Engineer: A glycine in an exposed strand marks this site on archease from an Ignavibacteria bacterium.

The target sequence is: MTYKFLDHTADIGIEVIAPDLKQAFIEAIFGLLELIFNKSFKEFDIKNGFEILEIESNDLESLFVDTLNEILFLIDSRKIIPLKPEIIVMSNNTLKLKYNPMNFDYSKFPVQLYVKAVTYHQLEINQSNELTTIKFYLDI

The starting 63-residue minibinder is: GSNPEFNIIYKGKKIKSPYVDEDGKPYVTAFEILEFFKENEDLSDEELTEKFKKLVEEKKKQQ

The predicted pose of the binder on its target:
């Protein structure tokens, strides 16, 4: 087994394009969920209350990575899908994410792609006057 | 644009997420885009683009 063989497994990424940073983070969550479950959750909702997730990180790049890895933790460890995600407070190093937690099991929502982590590898966050883009890669 | 969107990246190639229908449901999901890339690794960018357009049109007709 050689070092090169392991490097080939890390070539899956998502590029997000949105009007601003909040919408870019939210679109990234939707893209990640759609890739994992082979289903769009943009129109899903549940009438069962909400949760607020607070994240504090060192910079914007770490805020993004920490946020998306918390989404993976919700799926993997808590067996919930965060519906109607909304960022209610945001700075370059903190955010509050509101969502409606939907409990699921793998028989109803089979995981089609296992994502181990969202990584810093080739992570790019670019903000302009009219557009925010985020390119990020997945550890499968 | 005015609406957020995403693209799937696979081995340096990028496919734009397809348009959604009236209800916001994608014609082709992110996972389906990834599987499309895996099944068509040997195609040129022009061939991928054309084959993907046909896939989207076929999905639209099934509505």
């Amino acid at each position: 087994m050689t070092y090169k063989f392991l490097d080939h497994t890390a070539d899956i990424g998502i590029e997000v394009i949105a009007p601003d940073l909040k919408q870019a983070f939210i679109e990234a969550i939707f893209g990640l969920l759609e890739l994992i479950f082979n289903k769009s959750f943009k129109e899903f909702d549940i009438k069962n209350g909400f949760e607020i997730l607070e994240i504090e990180s060192n910079d914007l790049e770490s805020l993004f990575v920490d946020t998306l890895n918390e989404i993976l933790f919700l799926i993997d460890s808590r067996k919930i899908i965060p519906l109607k995600p909304e960022i209610i407070v945001m700075s370059n190093n903190t955010l509050k994410l509101k969502y409606n937690p939907m409990n699921f099991d793998y028989s109803k929502f089979p995981v089609q792609l296992y994502v181990k982590a969202v990584t810093y590898h080739q992570l790019e966050i670019n903000q302009s006057n009219e557009l925010t883009t985020i390119k990020f890669y997945l550890d499968i | 644009g005015s609406n957020p969107e995403f693209n799937i990246i696979y081995k340096g190639k990028k496919i734009k997420s397809p348009y959604v229908d009236e209800d916001g449901k994608p014609y082709v999901t992110a996972f389906e885009i990834l599987e499309f890339f895996k099944e068509n690794e040997d195609l040129s960018d022009e061939e991928l683009t054309e084959k993907f357009k046909k896939l989207v049109e076929e999905k639209k007709k099934q509505q």

How do they meet?

Analyst: The binder's first strand pairs with the target strand carrying that glycine, G13, while its first helix rests against target L35 and L113. All structures and binding effects here are computed, not measured.

Engineer: The first round makes P4->M in a binder loop, where the proline lies against target A18, P19, Q23 and E27. What happens?

Analyst: The change is predicted to be severely damaging. No reliable bound arrangement emerges, so the methionine's contacts are unknown. Proline's compact ring may fit this patch while steadying the entry to the binder's strand.

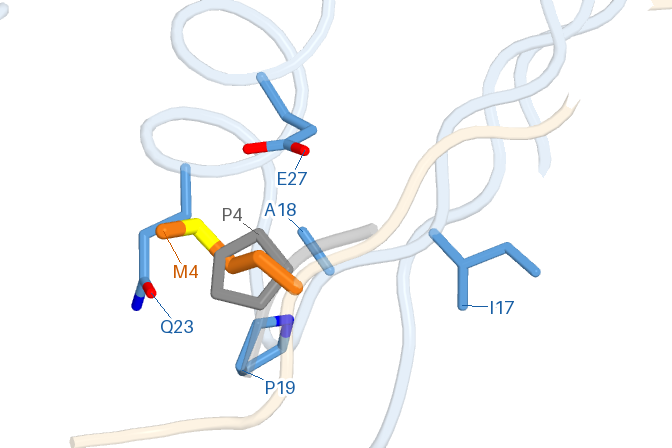
P4->M, with the old side chain gray, the new one orange, and target I17, A18, P19, Q23 and E27 blue. Each close-up shows one of several predicted models, with close polar atoms joined by dashes; the text follows the consensus of the predictions, so the two can differ.

Engineer: What about E5->T with P26->Y? Binder E5 touches target I17 and bonds to its backbone, and loop residue P26 meets target S40.

Analyst: The pair underperforms the start in silico. T5 keeps only the backbone bond, Y26 lies against target E34, and binder F31 loses target L35 and L113. The loop change may disturb the neighboring helix, but neither change is tested alone.

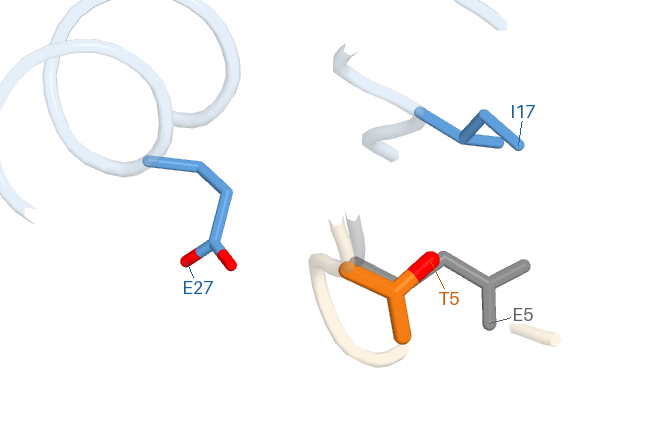
E5->T beside target I17 and E27.

Engineer: And P4->W with G24->Q? These replace the proline beside target A18 and P19 and a loop glycine with no lasting target contact.

Analyst: Together they are predicted to weaken binding greatly, and the variant cannot be placed with confidence. Losing the proline's fit is again plausible, though the glycine's loop could suffer too.

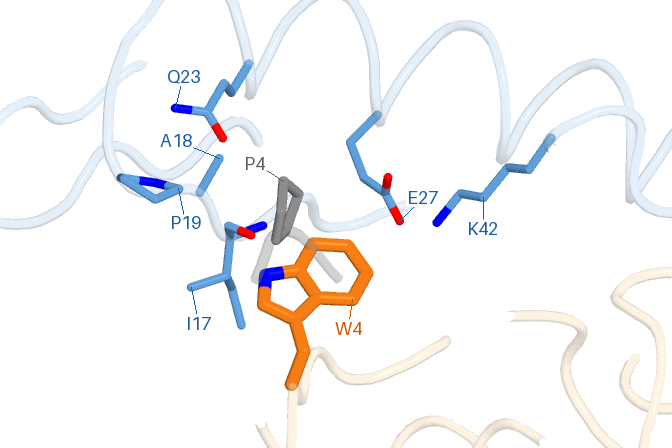
P4->W overlaid on the earlier pose, near target A18, P19, Q23 and E27.

Engineer: Binder F31, in the first helix, nestles against target L35, N38, Q112 and L113. How does F31->R fare?

Analyst: It underperforms the start by a wide margin in silico, with no dependable docking. Arginine probably brings a charge that is costly to bury between the target's leucines.

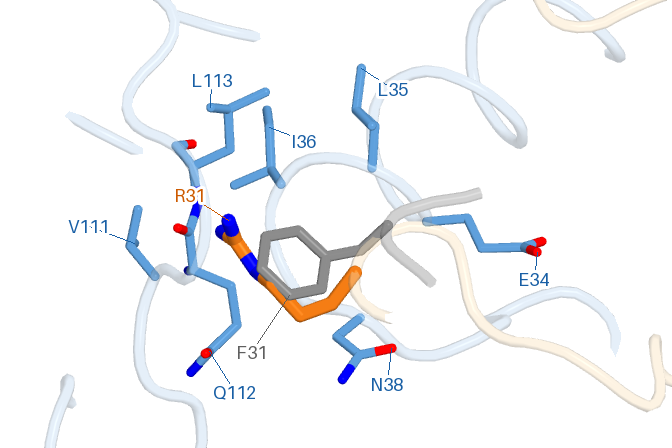
F31->R overlaid on the earlier pose, near target L35, N38, Q112 and L113.

Engineer: Next come E5->I and Y10->R in the first strand, where E5 pairs with target I17 and Y10 covers target I12. What is the result?

Analyst: Binding is predicted to weaken sharply. The bound geometry is uncertain. Arginine may cover the target's isoleucine less well than a ring does, although its effect cannot be separated from that of I5.

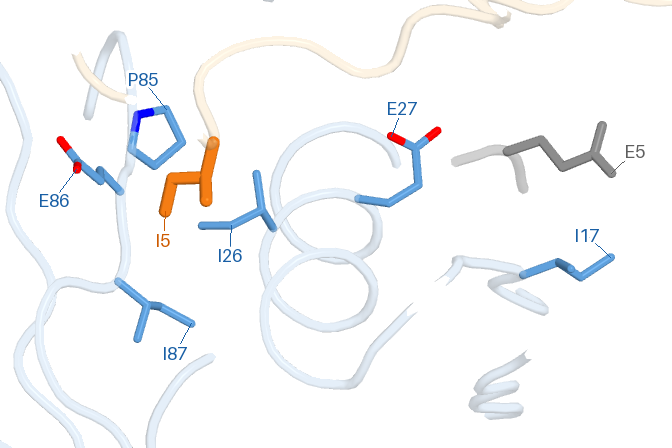
E5->I overlaid on the earlier pose, near target I17, I26 and E27.

Engineer: Binder F37, in the first helix, has no persistent contact with the target. What does F37->L do?

Analyst: It is predicted to be advantageous, and this design becomes the running best. L37 makes no regular target contact either, though binder Y10 now also touches target D11. The contacts explain little here; the leucine may adjust packing within the binder.

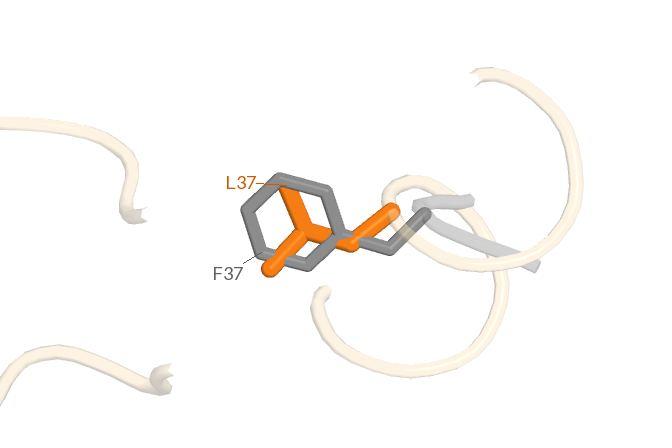
F37->L, with no target residue close enough to draw.

Engineer: With L37 carried forward, what about I9->K? This strand isoleucine bonds to the backbone of target G13 and lies against G13, K135 and Y137.

Analyst: That is predicted to be highly damaging. K9 keeps its hold on target G13 and hydrogen-bonds to target Y137, but sits close to the positive charge of target K135. Repulsion and lost nonpolar packing probably outweigh the new bond.

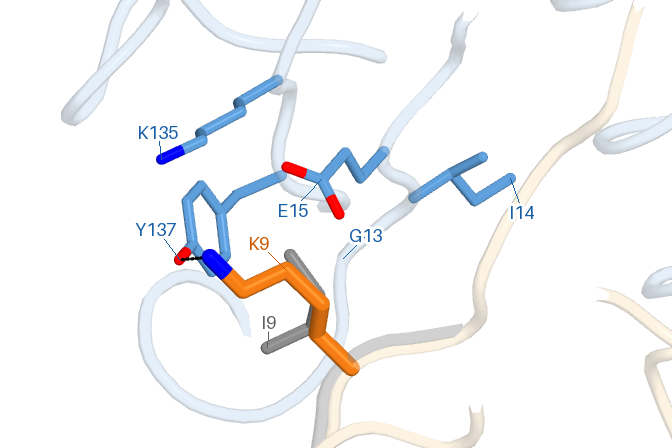
I9->K among target G13, E15, K135 and Y137.

Engineer: How do the loop changes S2->T and T29->K fare? Binder S2 grazes target P19, while T29 touches target E34 and N38 and hydrogen-bonds to the latter.

Analyst: The variant outperforms the running best in silico and replaces it. T2 still only grazes target P19. K29 gives up the hydrogen bond but reaches target K39, and binder F31 and E32 gain backbone hydrogen bonds to target N38. Binder I8 picks up target L35, while binder I9, P26 and F31 lose target Y137, S40 and L35, respectively. The new bonds may anchor the start of the helix, but neither change can take sole credit.

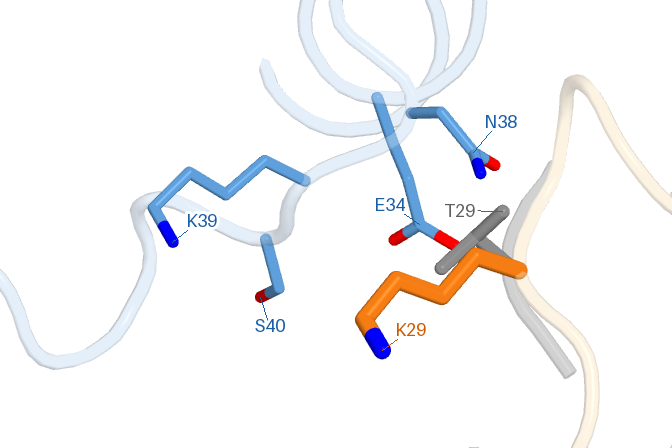
T29->K beside target E34, N38, K39 and S40.

Engineer: From there, what of N7->S with K29->T? Strand residue N7 has a backbone bond and a further hydrogen bond to target E15, and K29 touches target E34, N38 and K39.

Analyst: This pair is predicted to strengthen binding, so both changes enter the running best. S7 keeps just the backbone bond, and T29 recovers its hydrogen bond to target N38. The packing that binder I9, P26 and F31 lose in the previous round returns, while binder E5, F6 and I8 stop packing against target I17, I14 and L35, respectively. With position 29 restored, T2 and S7 together account for the predicted gain over the design with L37 alone. The smaller serine may let the strand settle better.

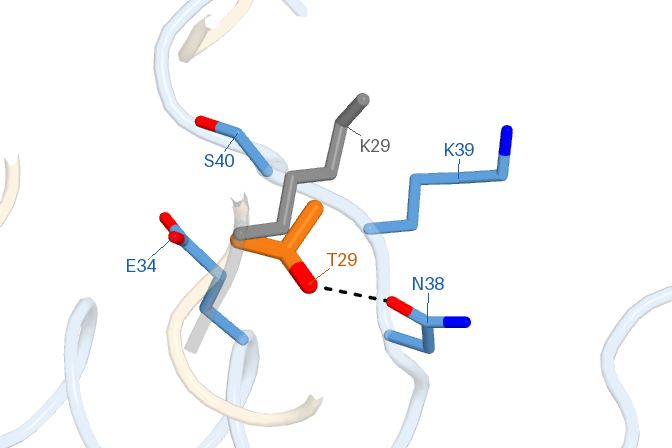
K29->T beside target E34, N38, K39 and S40.

Engineer: Now take I9->F and Y10->F. I9 lies over target G13, K135 and Y137, and Y10 over target D11 and I12. How do they compare?

Analyst: In silico, the variant heavily underperforms the running best. F9 keeps the backbone bond but trades target Y137 for E15, against which binder K14 no longer packs. F10 keeps target I12 and loses D11. A ring may fit position 9 less well than isoleucine, and the missing tyrosine hydroxyl could also matter.

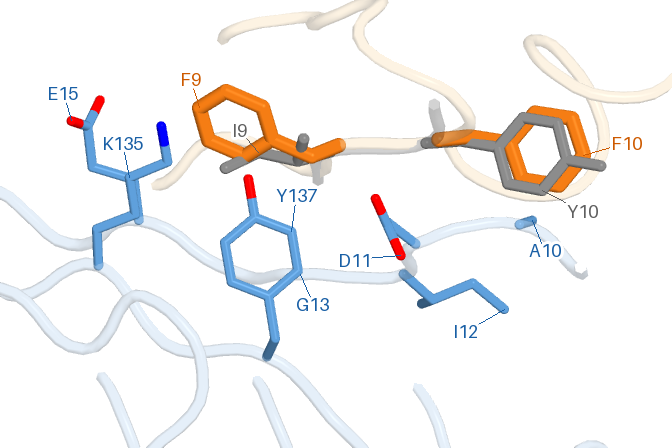
I9->F and Y10->F with target D11, I12, G13, E15, K135 and Y137.

Engineer: What about P4->A with K14->Y? P4 meets target A18, P19, Q23 and E27, and K14, on the binder's second strand, forms a salt bridge with target E15.

Analyst: Predicted binding weakens greatly. A4 reaches only target A18 and E27, and Y14 merely brushes target E15, although binder N3 gains target P19. Both the reduced packing and the lost charge pair are likely costs.

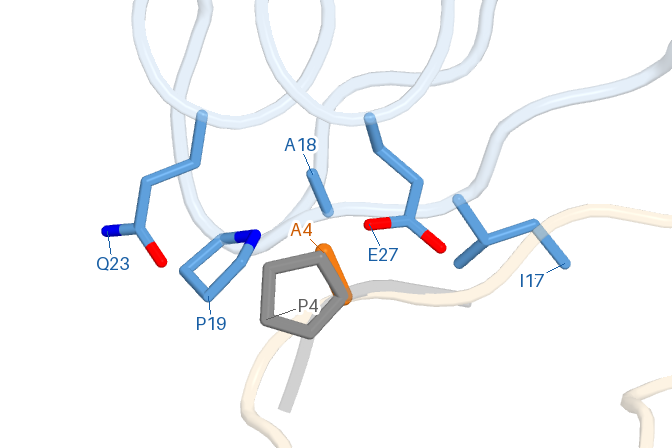
P4->A beside target A18, P19, Q23 and E27.

Engineer: And I9->Q with L34->M? I9 sits against target G13, K135 and Y137, and helix residue L34 against target I12, L35 and L113.

Analyst: The combination is predicted to be very damaging. M34 keeps the leucine's partners. Q9 swaps packing against target Y137 for a hydrogen bond, and binder K14 loses its packing against target E15. As with lysine, a polar tip seems a poor substitute for isoleucine, though methionine may share the blame.

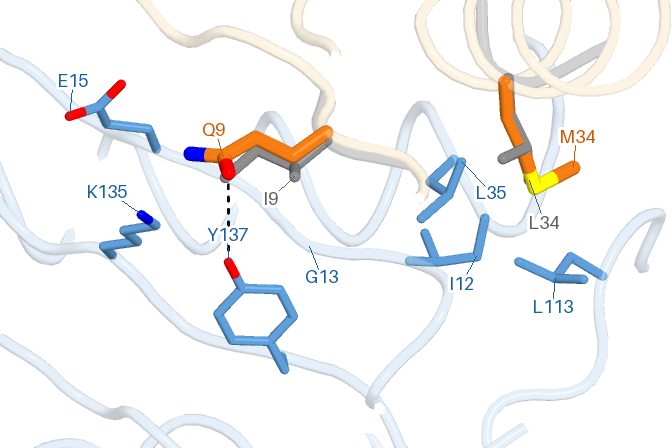
I9->Q and L34->M with target I12, G13, L35, L113, K135 and Y137.

Engineer: Binder K11, in the loop after the first strand, touches target D11 and bonds to its backbone. What follows from K11->G?

Analyst: It is predicted to be tolerated, with essentially no difference, so the running best keeps K11. Glycine preserves the backbone bond, and binder Y10 shifts from target D11 to A10. The backbone appears to matter more here than the side chain.

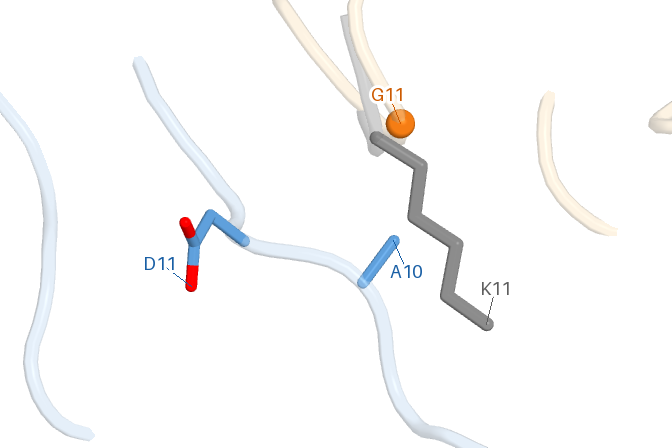
K11->G beside target A10 and D11.

Engineer: How about Y10->D with E32->A? Y10 covers target D11 and I12, while helix residue E32 only skims target N38.

Analyst: This variant underperforms badly in silico. A32 skims the same residue, but D10 hardly reaches either of the tyrosine's partners. Losing the ring and placing an acid near target D11 is the likelier cause, though it is not isolated.

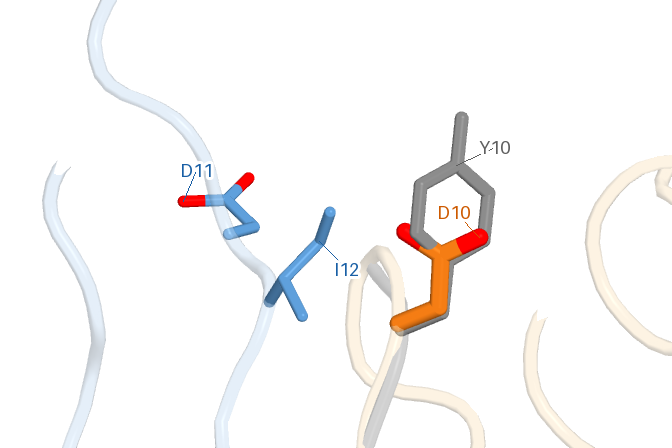
Y10->D beside target D11 and I12.

Engineer: Binder E5 and S7 pair through the backbone with target I17 and E15. What do E5->L and S7->V do?

Analyst: They are predicted to weaken binding markedly. Both keep their backbone bonds and add packing against those partners, and binder F6 and I8 gain target I14 and L35. However, binder I9, K14 and P26 lose packing against target Y137, E15 and S40, respectively. The added nonpolar contact may shift the binder away from a better overall fit.

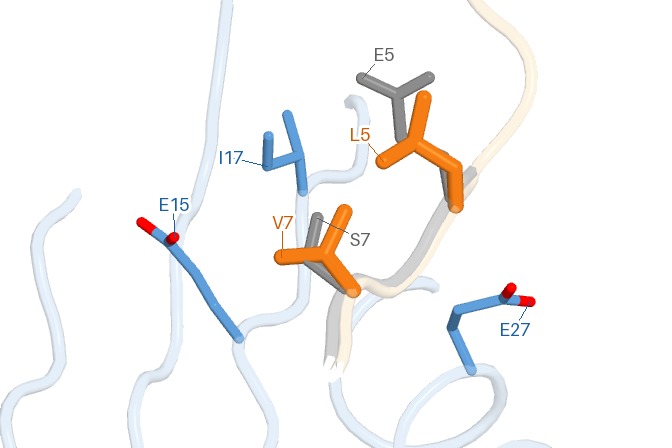
E5->L and S7->V with target E15, I17 and E27.

Engineer: And I8->K with Y10->R? Strand residue I8 lightly touches target G13, I14 and L35, and Y10 rests on target D11 and I12.

Analyst: These changes are predicted to be severely damaging, and no trustworthy complex results. Two new charges near nonpolar target residues may disrupt strand pairing, and the tyrosine is again missing.

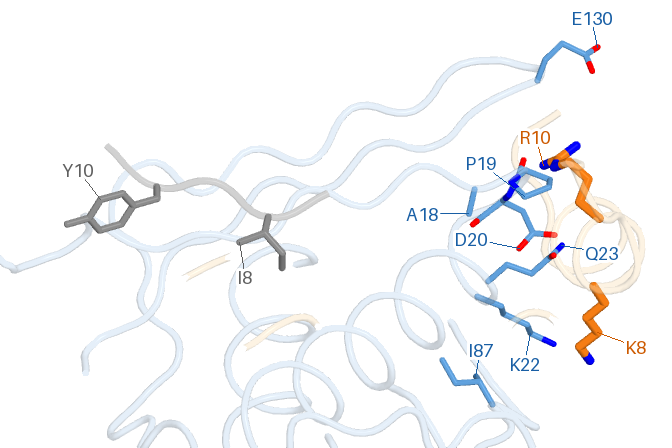
Y10->R and I8->K overlaid on the earlier pose, with target A18, P19, D20, K22 and Q23.

Engineer: Which design is best overall?

Analyst: The one carrying S2->T, N7->S and F37->L, with position 29 back at threonine. It far outperforms the start in silico, and its interface is predicted with confidence.

Its sequence is: GTNPEFSIIYKGKKIKSPYVDEDGKPYVTAFEILEFLKENEDLSDEELTEKFKKLVEEKKKQQ

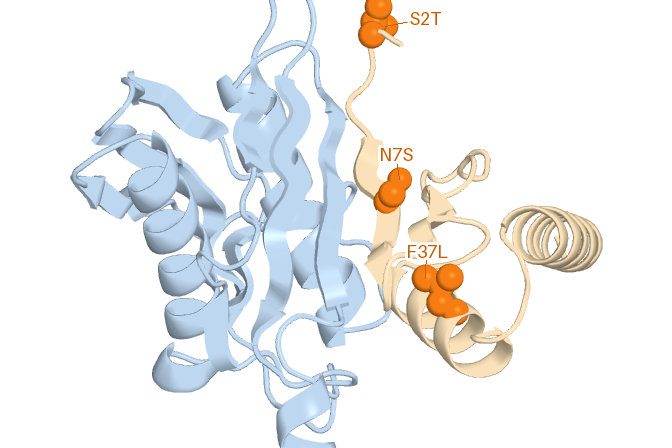
The final complex, with the target pale blue, the binder pale orange, and side chains that differ from the start as orange spheres.

Engineer: What does this target want from a binder?

Analyst: The predictions favor a strand whose backbone, at binder positions 5, 7, 9 and 11, pairs with target I17, E15, G13 and D11. Along it, they favor proline at 4, a small polar residue at 7, isoleucine at 9 over the target's glycine, and tyrosine at 10 over target I12. Binder K14 supplies a positive partner for target E15, and the ring of binder F6, never varied, lies against target V16, E27, G31 and E34.

Beside the strand, they favor nonpolar F31 and L34 against target L35 and L113, with binder T29 and A30 hydrogen-bonding to target N38 and E34. Away from direct contact, leucine is preferred to phenylalanine at binder position 37.

They disfavor replacing P4, putting positive charge at 9 or 31, and, on the evidence of paired changes only, putting charge at 8 or 10 or greasy side chains at 5 and 7. An extra contact is no guarantee of stronger predicted binding when it displaces the packing already there.